Researcher: The target is bacterial type-4 uracil-DNA glycosylase: MADLFSRAVGNADAVLDALREEAAGCTLCPLYEPATQTVFGEGRAAAQIMLVGEQPGDQEDLAGEPFVGPAGQVLDECLDRAGIDRSNAYVTNAVKHFKFVQRGRRRIHEKPKVSEIDVCAKAWLAREREVVAPDLVIALGASAVRGITGKSGTIKSMRSDIRPIEGGSHLLVTVHPSYLLRIPDDEMREAETAAFVDDLRMGREFVAGLS

The starting minibinder is: EERMAELLARYGAKLKKMKEPGDAPPILAEMIEAVLEKFPEVDEEKFRELVRENEEEIVKEARQ

The two are predicted to dock like this:
């Protein structure tokens, strides 16, 4: 009791690392089989902001790191514009394995089913949230909302608002950065990107105001 | 035991983020109640005593 107590309280990062190692062997849903590896969240315990996406993409699956592909580059640029240092945030996804269809040499992203989100989020995202204990969880897209809340909702109805959620954190909902990549019209894409940055900045200001 | 460690790590993270030392007592009180609720096999009196006797060390270790 005393040794476990002291070590767990004093080293939340080590507990998070142990959780990451456990997740590396996860076979709770079929997605593990075609994927290269589990892609767990990245960052330290006690991060004030947790960013939650949908799932790893092709580059993330190969690297074993979240948000390192094209959507990750958009996220990085927008976080910088919003004044959020990504290295101080905890970054993860609702689903920890890349879901795809093989088309020749390309692996084409496929949206996870609700059942896949629920199983994976209950197994890992809920425990990430428990250990990291963020002040603010930013849901990047509908899959993240499902993973965090267990409920479905539209981004349009939920974004640009900060609300309390179970477990003592607050929730901010916005678009997934991959949405911005798919907007063909330059003016519309720039407007949507600015709105995304405004949402992120709202989150930064919220956390700054807690002190 | 692993679930206990995850719960305790949560409060370690909260202690690490606190702004002032005076914030520690309510965080530790919340931790005690969460542990006792989730792990009914834990001896309440012994656990409260353990936390009380080690408060300064707990806070110190969490904030390293």
């Amino acid at each position: 009791m005393a040794d476990l107590f002291s070590r767990a309280v004093g080293n939340a990062d080590a507990v998070l690392d142990a959780l990451r190692e456990e997740a590396a062997g996860c076979t709770l849903c079929p997605l593990y089989e075609p994927a290269t590896q589990t892609v767990f969240g990245e960052g330290r315990a006690a991060a004030q902001i947790m960013l939650v996406g949908e799932q790893p993409g092709d580059q993330e699956d190969l690297a074993g790191e979240p948000f390192v592909g094209p959507a990750g580059q958009v996220l990085d640029e927008c976080l910088d514009r919003a004044g959020i240092d990504r290295s101080n945030a905890y970054v993860t996804n609702a689903v920890k394995h890349f879901k795809f269809v093989q088309r020749g040499r390309r692996r084409i992203h496929e949206k996870p089913k609700v059942s896949e989100i629920d199983v994976c989020a209950k197994a890992w995202l809920a425990r990430e949230r428990e250990v990291v204990a963020p002040d603010l969880v930013i849901a990047l897209g509908a899959s993240a909302v499902r993973g965090i809340t267990g409920k479905s909702g539209t981004i349009k109805s939920m974004r640009s608002d900060i609300r309390p959620i179970e477990g003592g954190s607050h929730l901010l909902v916005t678009v997934h950065p991959s949405y911005l990549l798919r907007i063909p019209d330059d003016e519309m894409r720039e407007a949507e990107t600015a709105a995304f940055v405004d949402d992120l900045r709202m989150g930064r200001e919220f956390v700054a105001g807690l002190s | 035991e692993e679930r206990m460690a995850e719960l305790l790590a949560r409060y370690g993270a909260k202690l690490k983020k606190m702004k002032e030392p005076g914030d520690a007592p309510p965080i530790l009180a919340e931790m005690i109640e969460a542990v006792l609720e989730k792990f009914p096999e834990v001896d309440e009196e012994k656990f409260r005593e353990l936390v009380r006797e080690n408060e300064e060390e707990i806070v110190k270790e969490a904030r390293q």

Modeller: All structures and outcomes here are computed predictions, untested by experiment.

Researcher: Tell me what the binder mutation K17R does to affinity.

Modeller: Predicted affinity stays about the same, so the starting sequence remains the working design. In helix 1, arginine adds hydrogen bonds to the target backbone at A46 and V132 but loses lysine's salt bridge to D135, perhaps an even trade.

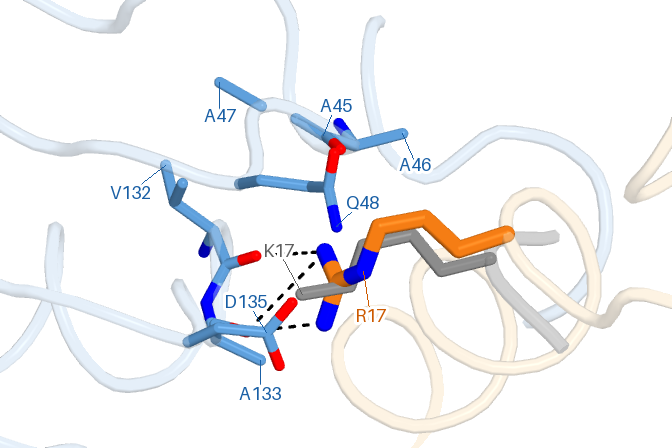
K17R near target A46, V132 and D135, with the old side chain gray, the new orange and target residues blue. Dashes in these pictures mark polar contacts in a single prediction; the text follows the consensus of the predictions, so the two can differ.

Researcher: True or false: R10I, V51P and E61Q together would outperform the working design.

Modeller: False, they are predicted to underperform, with no reliable placement on the target. Isoleucine cannot reproduce R10's hydrogen bonds to the target backbone, and proline may disrupt binder helix 3, but this step separates neither effect.

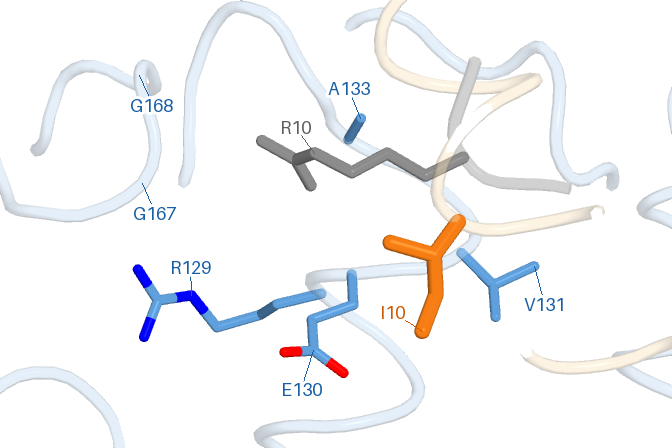
R10I near target R129, E130 and G167.

Researcher: How does L8Y affect binding strength?

Modeller: Predicted strength decreases. This helix 1 leucine nestles against target F5, A8 and V9. The variant's position is uncertain, but tyrosine may be too large or polar for that hydrophobic patch.

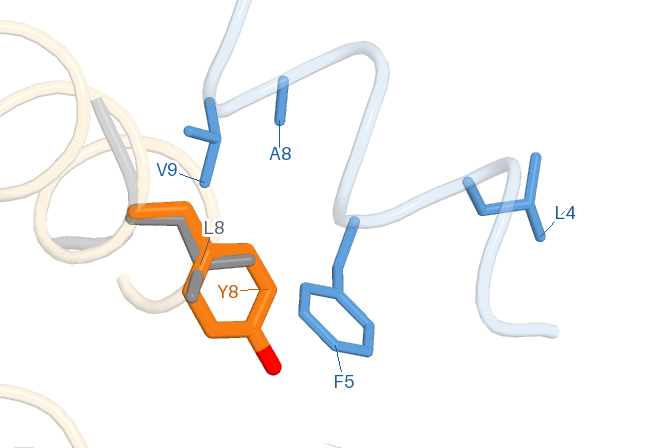
L8Y near target F5, A8 and V9.

Researcher: Rank R10H with E61L against the working design.

Modeller: The variant is predicted to bind far more strongly and becomes the working design. Histidine keeps contact with target E130 and A133, including the hydrogen bond to E130's backbone, but drops those to R129 and G167. In helix 3, leucine rests on target S6, which glutamate only grazed. Better packing may contribute, though neither mutation is tested alone.

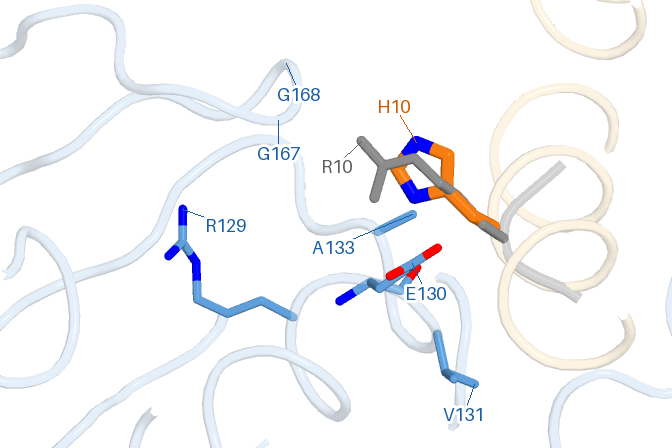
R10H near target E130 and A133.

Researcher: What is the expected affinity change for E2D?

Modeller: None to speak of, so E2 stays. This helix 1 glutamate has no consistent partner, and aspartate sits near the similarly negative target E22, offering no obvious attraction.

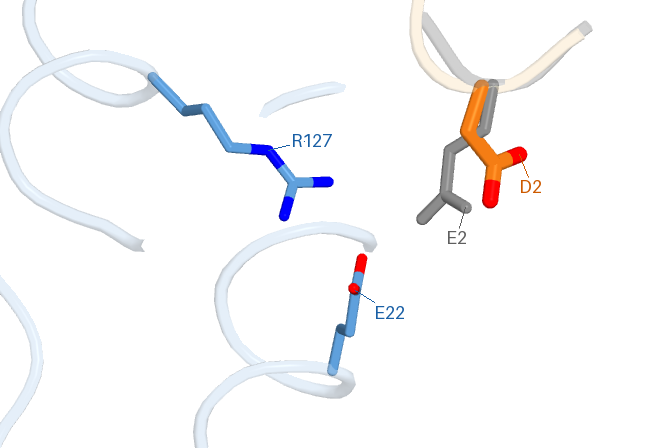
E2D near target E22 and R127.

Researcher: Is A5M with F47L beneficial, detrimental or neutral?

Modeller: Neutral in the prediction, and neither is kept. Methionine reaches from helix 1 to target L4, R7, A8 and V15, a patch alanine hardly meets. In helix 3, leucine retains phenylalanine's contact with target F5. A gain and a loss might cancel, or both might matter little.

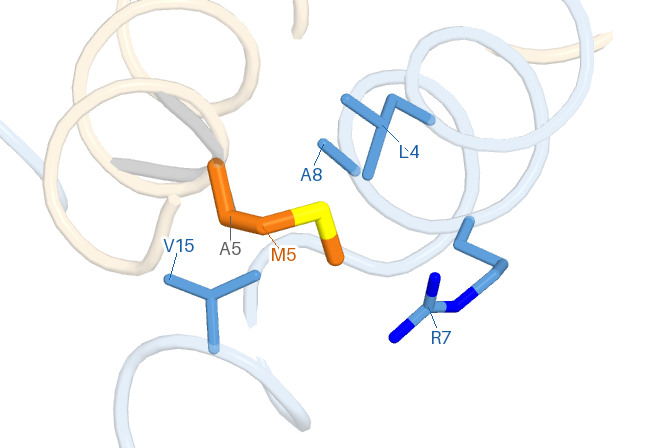
A5M near target L4, R7, A8 and V15.

Researcher: What do R3W and K38R together do to affinity?

Modeller: They sharply lower predicted affinity. Tryptophan removes a positive charge near target R127 but finds no stable partner, while R38 in helix 2 gains a salt bridge to target E130. Binder K17 loses its bridge to target D135, yet the contacts hardly explain so large a drop.

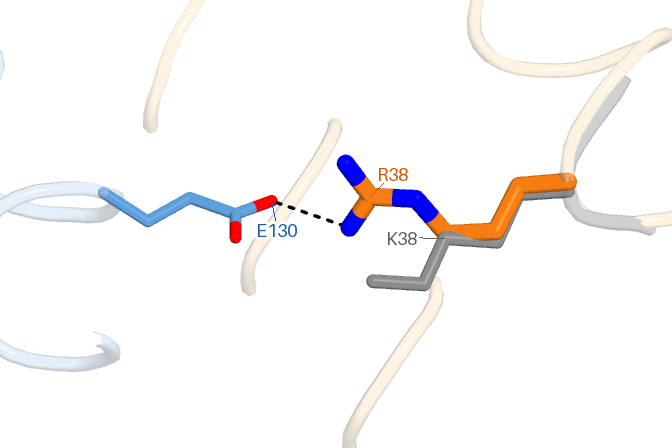
K38R near target E130.

Researcher: True or false: combining E6H, A13W and M31F would beat the working design.

Modeller: False, modelled binding is far weaker, with no dependable pose. The mutations remove the acid pairing with target R127, add bulk where alanine meets target A46, and replace the methionine against target F5. Any could be responsible.

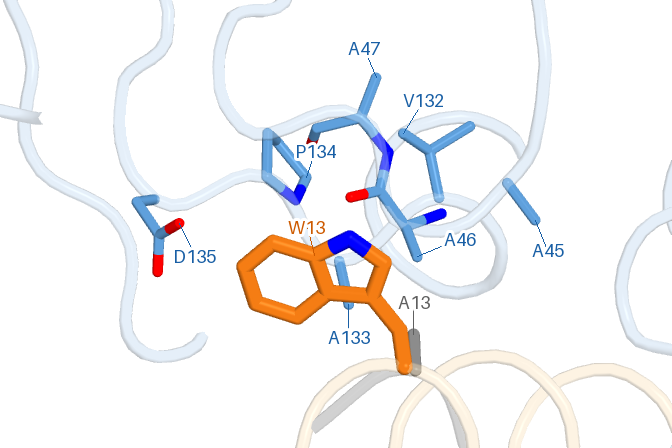
A13W, overlaid on the earlier design's pose, near target A46 and A133.

Researcher: Identify the impact of H10K with G12W.

Modeller: Computed binding strength falls steeply, and the variant cannot be placed confidently. Lysine may not preserve histidine's fit against target E130 and A133, while tryptophan could crowd helix 1 where glycine skims target V9.

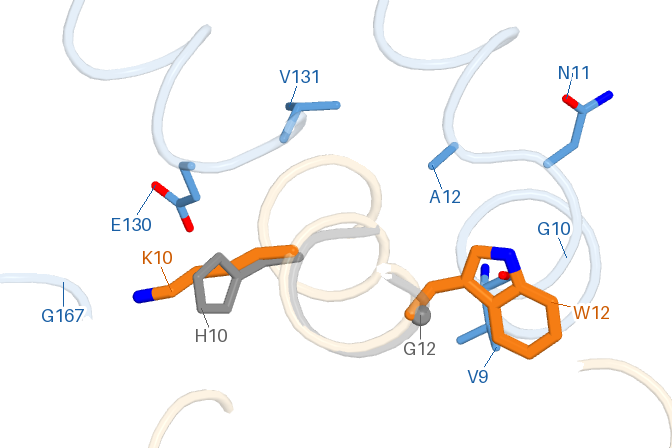
H10K and G12W, overlaid on the earlier design's pose, near target V9 and E130.

Researcher: Which binds more strongly, M31I or the working design?

Modeller: The working design, by a wide predicted margin. Methionine extends from helix 2 onto target F5, whereas isoleucine scarcely reaches it. Both are hydrophobic, so methionine's length and flexibility probably matter.

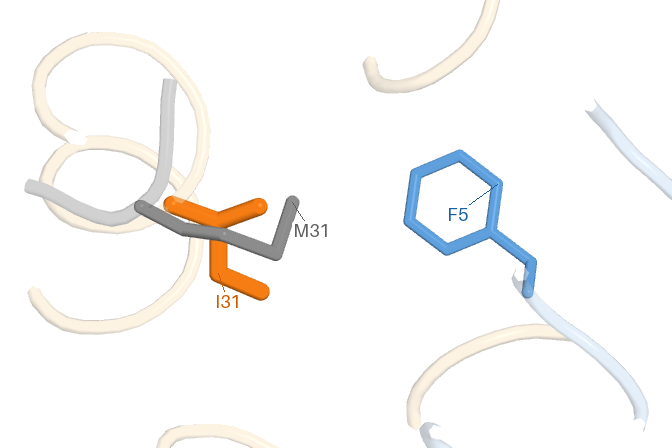
M31I near target F5.

Researcher: What affinity change is expected from H10V with K17F?

Modeller: A large predicted decrease, with the pose unresolved. Neither new side chain can hydrogen bond to the target backbone at E130 or A133, and phenylalanine cannot form lysine's salt bridge to target D135. Those polar losses are a plausible cause.

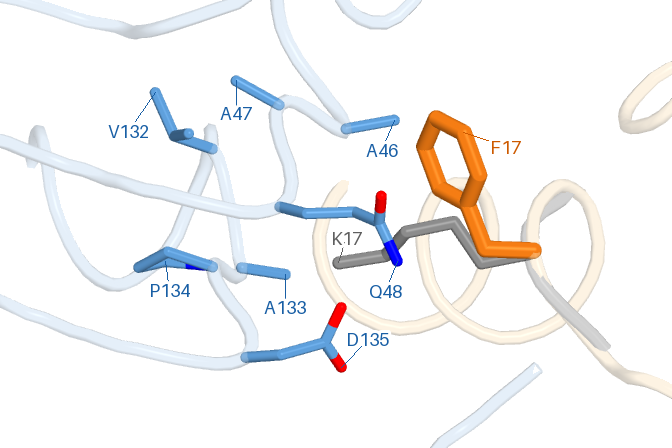
K17F, overlaid on the earlier design's pose, near target A46, A133 and D135.

Researcher: Choose a label for M4Q, L7F and L50E together: beneficial, detrimental or neutral.

Modeller: Detrimental, as modelled. In helix 1, glutamine still meets target L4, and phenylalanine, like leucine, only brushes target E130. In helix 3, glutamate exchanges a faint contact with target M1 for packing against A2. These contacts leave the decline unexplained.

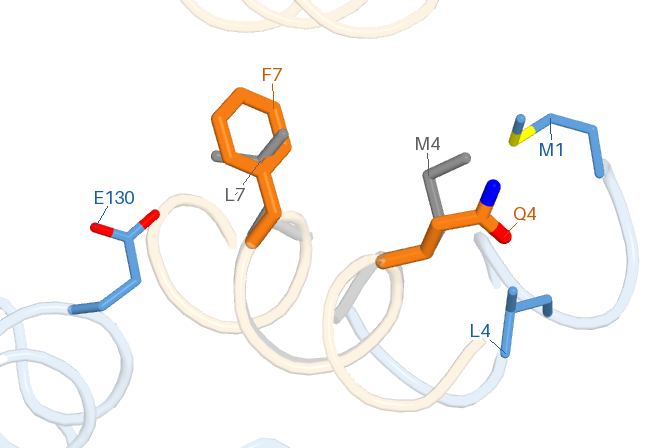
M4Q and L7F near target M1, L4 and E130.

Researcher: Tell me what E1N, M4L and K17R together do to affinity.

Modeller: They raise predicted affinity, and all three enter the working design. Asparagine at the binder's tip has no lasting contact, and leucine keeps methionine's contact with target L4. Arginine now retains the salt bridge to target D135, adding a hydrogen bond to A46's backbone and contact with Q48. That may help, but K17R alone was neutral earlier, so credit stays with the combination.

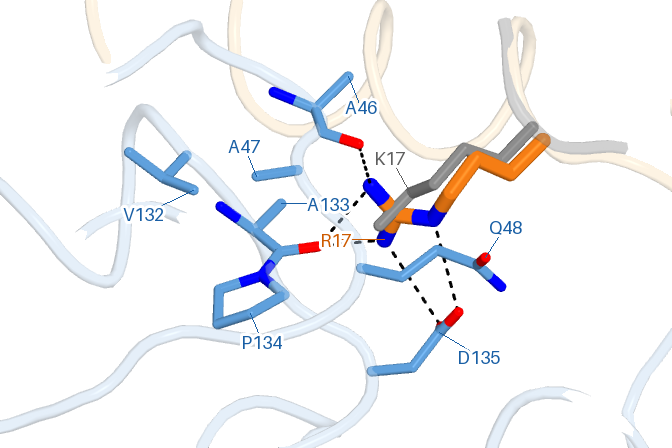
K17R near target A46, Q48, A133 and D135.

Researcher: True or false: A5L would outperform this working design.

Modeller: True, it is predicted to bind better, and it is carried forward. Leucine covers target L4, R7, A8 and V15, probably filling space that alanine leaves open. Binder L61 also gains contact with target F5 and G10, although binder A9 loses target V15.

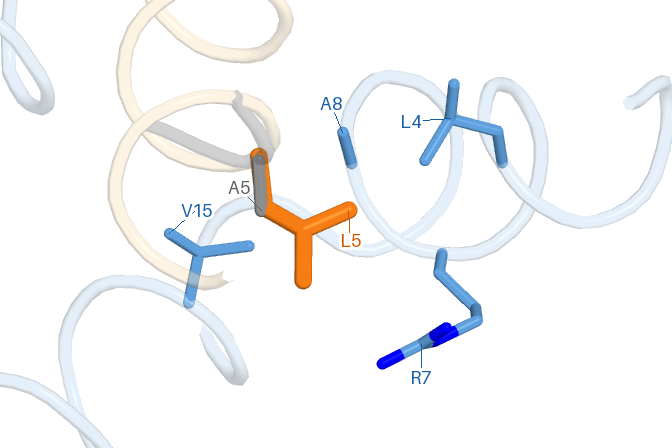
A5L near target L4, R7, A8 and V15.

Researcher: How does L5V with A13L affect binding strength?

Modeller: Computed strength decreases. The shorter valine gives up target L4 and R7. Leucine at binder position 13 trades target A46 for A12, A45, V132 and A133, while nearby binder R17 loses its salt bridge to target D135. Either mutation could be costly.

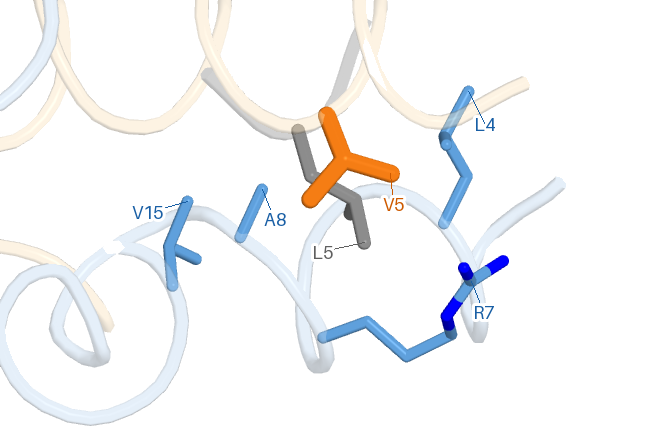
L5V near target L4, R7, A8 and V15.

Researcher: Rank L61F against the working design.

Modeller: The working design is predicted to bind more strongly. Phenylalanine keeps target F5 and S6 but loses G10, and binder L4 and L5 also shed contacts. The larger ring may shift how the binder sits.

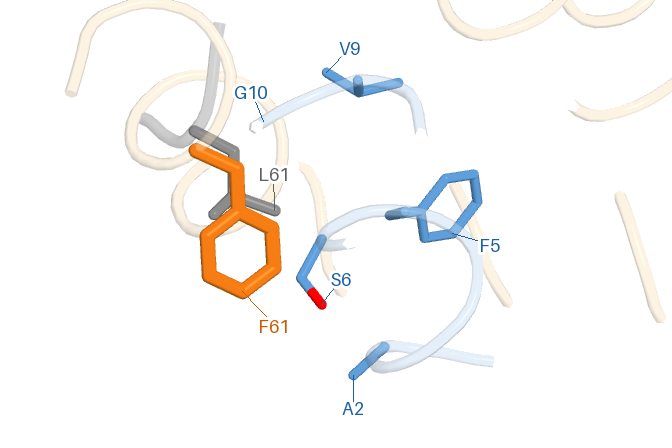
L61F near target F5, S6 and G10.

Researcher: Which design is best overall?

Modeller: The one carrying E1N, M4L, A5L, R10H, K17R and E61L. It has a confidently modelled interface and is predicted to bind far better than the start: NERLLELLAHYGAKLKRMKEPGDAPPILAEMIEAVLEKFPEVDEEKFRELVRENEEEIVKLARQ

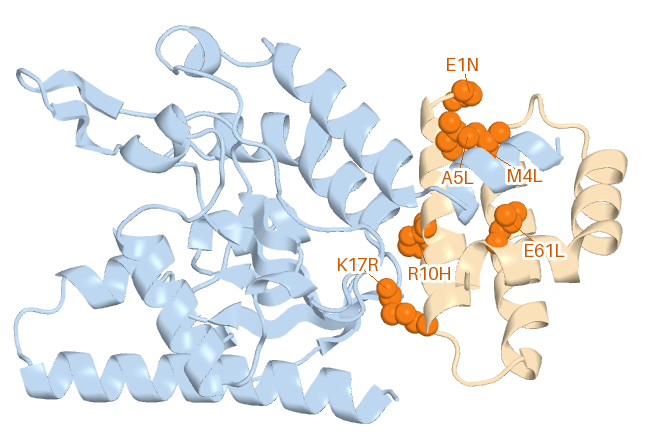
The final complex, with the target pale blue, the binder pale orange and side chains differing from the start as orange spheres.

Researcher: What does this target want from a binder?

Modeller: The predictions favor well-fitted hydrophobic side chains around the target's N-terminal helix, especially F5. Single mutations support leucine at binder positions 5, 8 and 61 and methionine at 31. Binder L4, F47, L50 and I58 complete that surface.

On the polar side, they favor binder H10 against target E130, binder R17 bonding to the target backbone and D135, and binder E6 paired with target R127, though that evidence comes from combined mutations.

They argue against tyrosine at binder position 8, phenylalanine at 61 and isoleucine at 31. Less certainly, they discourage bulky residues at 12 and 13 and purely hydrophobic ones at 10 and 17.